# Design notebook: a minibinder against the kinase RsbW from Actinokineospora

Target, serine/threonine-protein kinase RsbW (the sequence may be one domain of it): MTGDVGGELRLGPVPPAVPSAARVELRLGADQANLTVARSVARSTAAMLDADLDTISDLTLAVDEVCSTLIRLAAPGEPVELTFRRSAAAMTVDASVVAVDDAGPDTGTFGWQILDALVDQVSFAVRPDPRGRPVVRITLVLTRTAGAG

Starting binder, 93 residues: NLEEIKDILQRFAKRFEEFMEDMSEYKGGKKSKKKKAERLFLKLFAHIKRLIRDMIDEEGDDDEVLEELEEFIDELFEKLMQFAKKVMKLYRQ

The structures in these notes are computed models, and every verdict on binding comes from computed interface scores, not from an experiment.

## 1. Arg39Glu with Asp63Ala

Two replacements were made together in the starting design. Binder Arg39, on helix 2, lay against the target's Ala117 and hydrogen-bonded to its backbone. Binder Asp63, on helix 3, had no lasting contact with the target.

The double variant is expected to be a weaker binder, so the starting design remained the best design so far. The model did not place the variant reliably, so its new contacts cannot be read. Glutamate is shorter than arginine and carries the opposite charge, so it may not have replaced the contact with Ala117. Because Asp63 changed too, the loss cannot be pinned on position 39 alone.

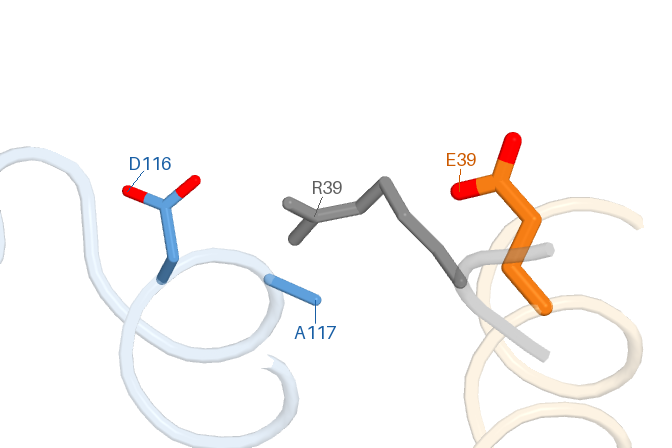
Close-up of Arg39Glu near target residues Asp116 and Ala117, with the old side chain in gray, the new one in orange and the target's residues in blue. Each close-up shows one of several predicted models, with close polar atoms joined by dashes; a bond that most other predictions lack is treated as absent in the text.

## 2. Asp74Ile

This step replaced binder Asp74, on helix 3, which made only slight contact with the target's Phe110. Isoleucine exchanged a charged side chain for a greasy one.

The replacement is predicted to be deleterious, and it was not kept. No dependable position was modelled for the variant at the interface. With so little contact beforehand, the interface offers no clear explanation.

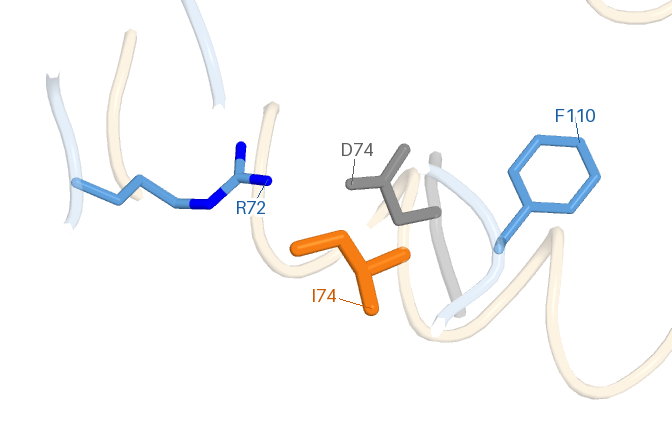
Close-up of Asp74Ile, with the variant laid onto the earlier design's pose, near target residues Arg72 and Phe110.

## 3. Arg50Val

Binder Arg50 sat on helix 2, against the target's Leu61 and Asp64. It was also close to the target's Arg39, which has the same positive charge. Valine is smaller, uncharged and greasy.

Predicted binding is stronger with valine, and this variant became the best design so far. Val50 touched Leu61, Asp64 and the target's Arg39. Elsewhere, binder Arg53 now rested on the target's Leu35, though it also came close to the target's Arg39. A likely reason for the gain is that valine removed one positive charge facing another while still offering a greasy surface to Leu61.

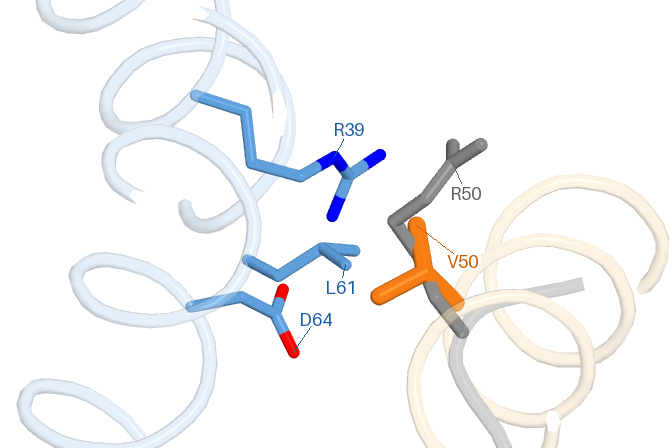
Close-up of Arg50Val near target residues Arg39, Leu61 and Asp64.

## 4. Glu78Leu

On helix 3, binder Glu78 lay against the target's Phe110. Leucine kept a similar size but gave up the negative charge.

The replacement is expected to reduce affinity, and Glu78 was retained. Leu78 still met Phe110, and binder Glu70 even gained a hydrogen bond to the target's Ser68 and a salt bridge with its Arg72. These contacts do not account for the weaker prediction. They show that a greasy side chain touching Phe110 is not automatically an improvement.

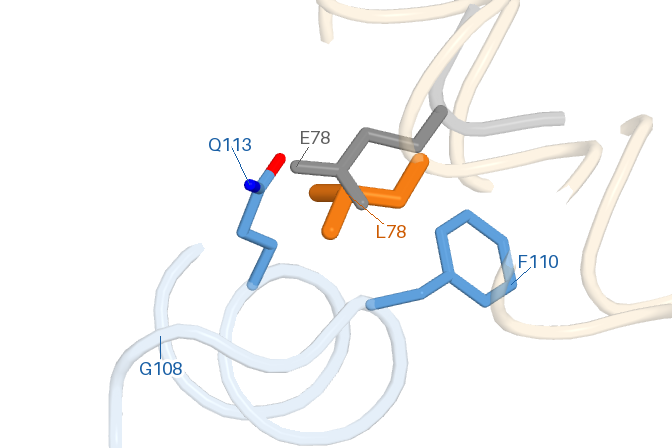
Close-up of Glu78Leu near target residues Gly108, Phe110 and Gln113.

## 5. Arg53Pro

Binder Arg53, on helix 2, formed a salt bridge with the target's Asp64 and touched Leu35, despite lying close to the like-charged Arg39 of the target. Proline has no charge and fits poorly within a helix.

This variant is expected to be a much weaker binder, and it was dropped. Its pose was too uncertain for the new contacts to be described. Proline probably disturbed helix 2, which supplies much of the interface, and it could not have kept the salt bridge with Asp64.

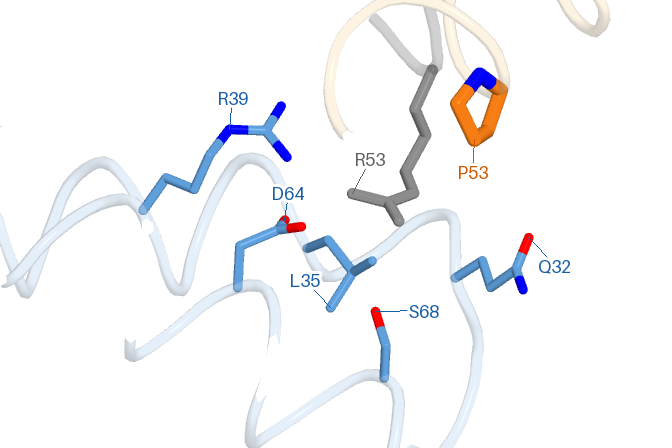
Close-up of Arg53Pro near target residues Gln32, Leu35, Arg39, Asp64 and Ser68.

## 6. Asp74Asn

Position 74 on helix 3 was changed again, this time to asparagine, which is close to aspartate in size but neutral. Asp74 had only grazed the target's Phe110.

Predicted binding is weaker, so Asp74 stayed. Asn74 had no lasting contact with the target, while binder Lys43 came to rest against the target's Asp58. The lost touch was minor and the other change looks favorable, so the contacts leave the result unexplained.

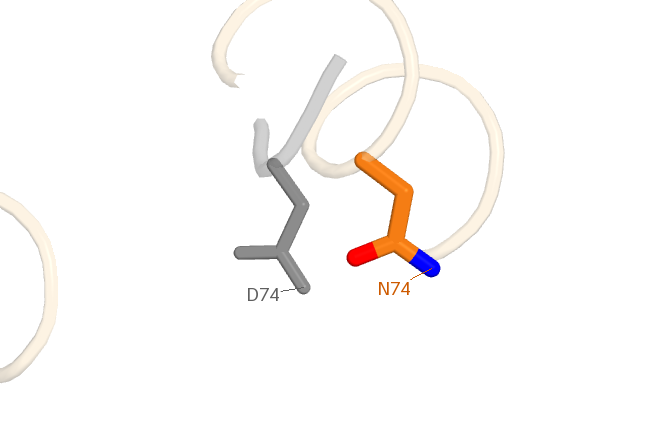
Close-up of Asp74Asn, with the old binder laid onto the new pose and no target residue close enough to be drawn.

## 7. Asp63Lys with Phe77Met

This step combined two replacements on helix 3. Binder Asp63 was close to the target's Asp31, a pairing of like charges. Binder Phe77 lay against the target's Phe110.

Together they are predicted to be strongly deleterious, and neither was carried forward. The model gave no reliable view of the new side chains. Lysine should, by charge alone, suit Asp31 better than aspartate does. Methionine lacks the aromatic ring that had met Phe110, which may have hurt, but the two effects were not separated.

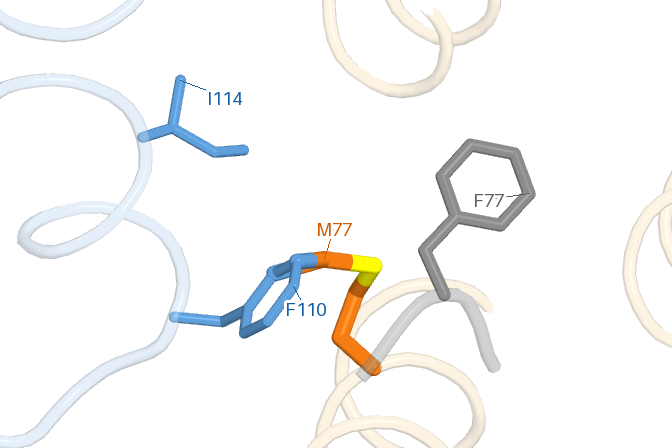
Close-up of Phe77Met near target residues Phe110 and Ile114.

## 8. Glu78Phe

Binder Glu78, still in contact with the target's Phe110, was replaced by phenylalanine. The new side chain is larger, aromatic and uncharged.

The variant is expected to be a far weaker binder, and the best design so far was unchanged. Phe78 made only marginal contact with Phe110, so placing one ring near another did not produce a good fit. Leucine at this position was also unfavorable. Loss of the negative charge is common to both replacements and may contribute.

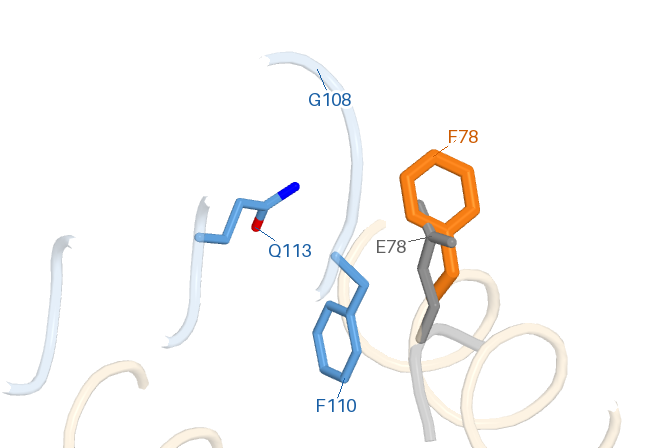
Close-up of Glu78Phe near target residues Gly108, Phe110 and Gln113.

## 9. Leu42Phe

Binder Leu42, on helix 2, touched the target's Phe110 and Ala117. Phenylalanine kept the greasy character but added a bulkier, flat ring.

The replacement is predicted to reduce affinity sharply, and leucine was kept. There was no trustworthy pose from which to read Phe42's contacts. The extra bulk may not have fitted where leucine had been.

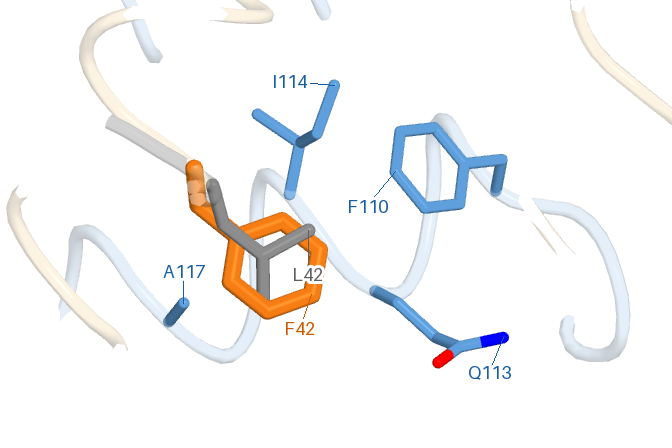
Close-up of Leu42Phe near target residues Phe110, Gln113, Ile114 and Ala117.

## 10. Glu70Gln

Binder Glu70, on helix 3, had faint contact with the target's Gln32 and Ser68. Glutamine has nearly the same size but no charge.

Predicted binding is weaker, and Glu70 was kept. Gln70 had no lasting contact with the target, although binder Met20, on helix 1, gained one with Phe110. Losing the negative charge may have mattered, since the target's Arg72 lies within reach of Glu70 in some of the models.

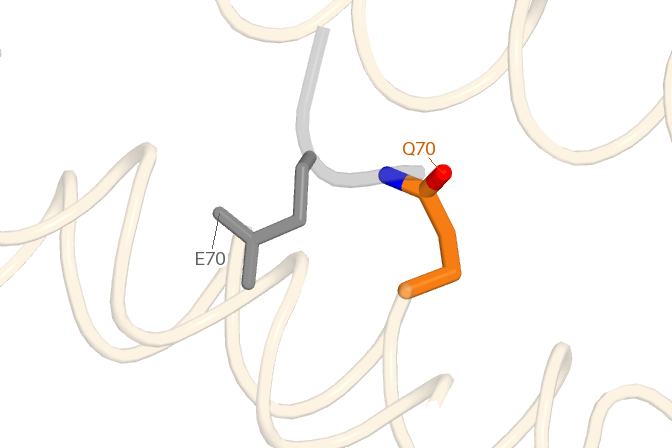
Close-up of Glu70Gln, with the old binder laid onto the new pose and no target residue close enough to be drawn.

## 11. Lys33Glu with Phe41Leu

Two helix 2 residues were replaced at once. Neither binder Lys33 nor binder Phe41 had a steady contact with the target.

The pair is predicted to be beneficial, and both replacements entered the best design so far. Glu33 and Leu41 did not touch the target either. Met20 gained contact with Phe110, while Arg53 lost its contact with Leu35. Any benefit was therefore indirect, and the contacts show neither its cause nor which replacement supplied it.

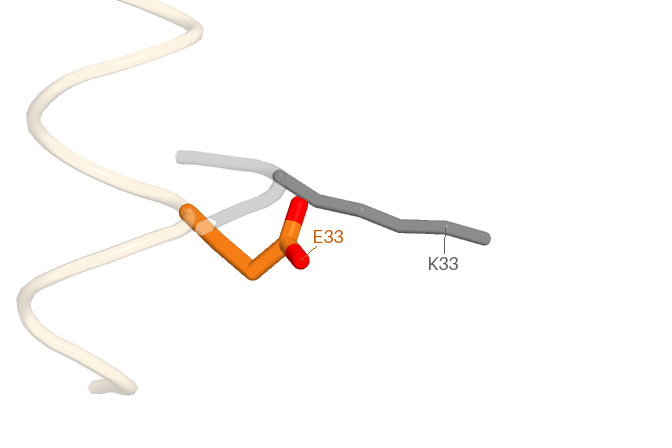
Close-up of Lys33Glu, with no target residue close enough to be drawn.

## 12. Asp74Asn, in the updated design

Asparagine was tried again at position 74, now with Glu33 and Leu41 present. In this design, Asp74 had no steady contact with the target.

The replacement is predicted to be essentially neutral, and Asp74 was retained. Asn74 made no steady contact either, which fits the small effect. The same replacement had looked unfavorable in the earlier design, so its predicted value depended on the rest of the sequence.

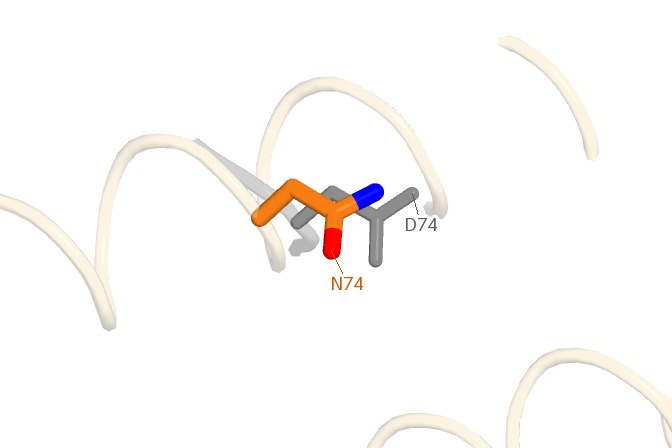
Close-up of Asp74Asn in the updated design, with no target residue close enough to be drawn.

## 13. Arg53Lys with Tyr91Leu

Binder Arg53 formed a salt bridge with the target's Asp64 and stood near the target's like-charged Arg39. Binder Tyr91, near the end of helix 3, did not steadily touch the target.

The double variant is expected to be a stronger binder, and it became the best design so far. Lys53 kept the salt bridge and also lay against Asp64, though it remained close to Arg39. Leu91 stayed clear of the target, while binder Asp54 gained a salt bridge with the target's Arg43. Keeping a positive charge opposite Asp64 probably helped preserve binding, but the gain cannot be divided between the two replacements.

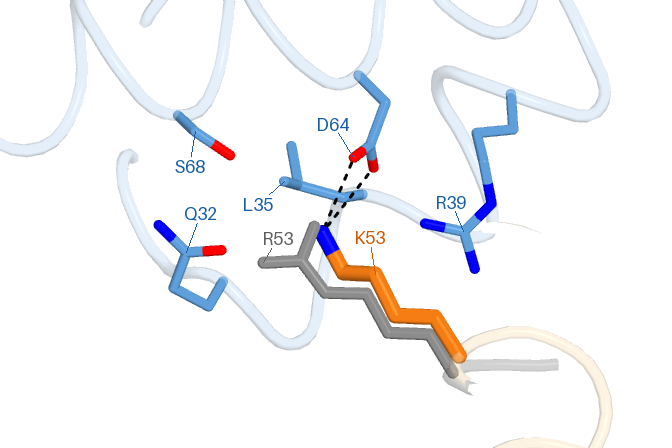
Close-up of Arg53Lys near target residues Gln32, Leu35, Arg39, Asp64 and Ser68.

## 14. Leu66Arg

Binder Leu66, on helix 3, had no steady contact with the target. Arginine introduced a long, positively charged side chain.

The variant is predicted to bind much more weakly, and it was set aside. Arg66 gained only a slight touch on the target's Ala33. Leu66 may instead help hold the binder's own helices together, a role that a charged side chain would fill poorly.

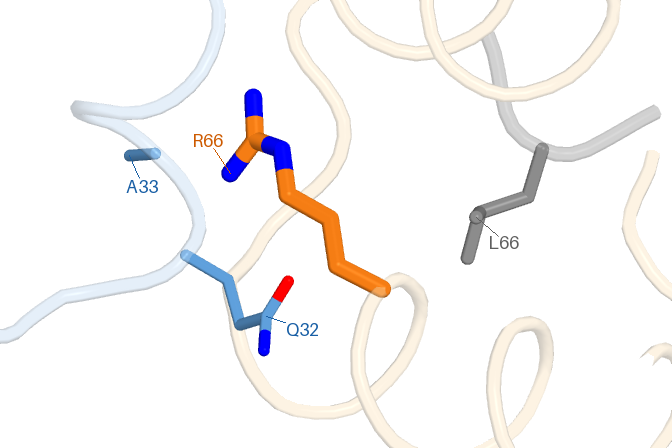
Close-up of Leu66Arg, with the old binder laid onto the new pose, near target residues Gln32 and Ala33.

## 15. Glu17Asp with Leu42Tyr

Binder Glu17, on helix 1, lay against the target's Phe110. Binder Leu42, on helix 2, touched Phe110, Gln113 and Ala117. Aspartate is shorter than glutamate, while tyrosine is larger than leucine and carries a polar hydroxyl.

Together the replacements are expected to reduce affinity, and neither was kept. Asp17 lost its steady contact, whereas Tyr42 kept leucine's and added Ile114. Elsewhere, Phe16 lost Phe110, Phe45 lost Ile114 and Asp57 lost its hydrogen bond to Thr36. Binder Asp63 gained a hydrogen bond to Ala33's backbone but sat against the like-charged Asp31. The wider losses may outweigh tyrosine's added contact, though the share due to each replacement is unknown.

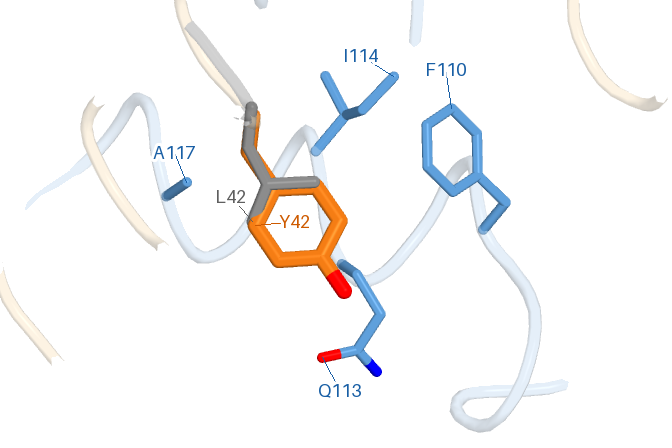
Close-up of Leu42Tyr near target residues Phe110, Gln113, Ile114 and Ala117.

## The resulting design

The best design overall was the one reached in step 13. It carries Lys33Glu, Phe41Leu, Arg50Val, Arg53Lys and Tyr91Leu, and is predicted to bind far more strongly than the starting design.

Final binder: NLEEIKDILQRFAKRFEEFMEDMSEYKGGKKSEKKKAERLLLKLFAHIKVLIKDMIDEEGDDDEVLEELEEFIDELFEKLMQFAKKVMKLLRQ

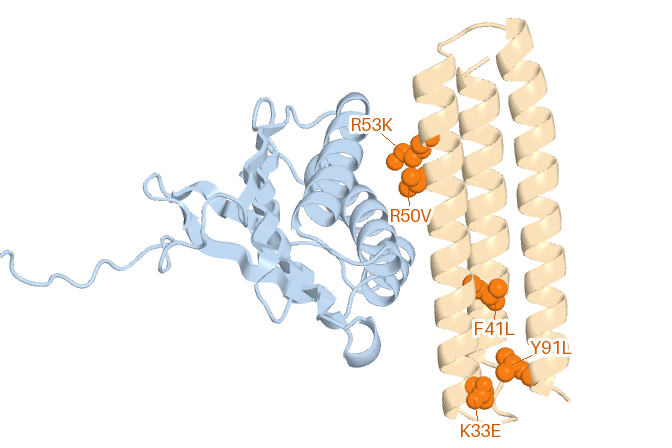
The whole final complex, with the target in pale blue, the binder in pale orange and the side chains that differ from the start shown as orange spheres.

## What this target wants from a binder

The predictions favor a mostly greasy surface around the target's Phe110, supplied by binder Phe16, Met20, Leu42 and Phe45, with Glu17 alongside. Leucine is the safest choice at position 42: phenylalanine did badly alone, and tyrosine did poorly alongside another replacement. Greasy side chains are not welcome everywhere near Phe110, since both leucine and phenylalanine were unfavorable at position 78.

Around that patch, charges should be matched. At position 53, a positive side chain can pair with the target's Asp64, and proline should be avoided. Binder Lys43 and Lys49 face the target's Asp58 and Glu65, while binder Asp54 and Asp57 face its arginines. These four were never replaced, so their importance is inferred from contacts alone. Position 50 favors small, greasy valine over arginine, which would crowd the target's Arg39 with like charge. Binder Arg39 is worth keeping for its contact with Ala117, although its only test included a second replacement.

Residues away from the interface also need care. Arginine at position 66 was strongly unfavorable despite replacing a residue with no steady target contact, while the gain in step 11 came from two positions that never touched the target. Position 74 gave different answers in different designs, so a replacement there should be judged again whenever the surrounding sequence changes.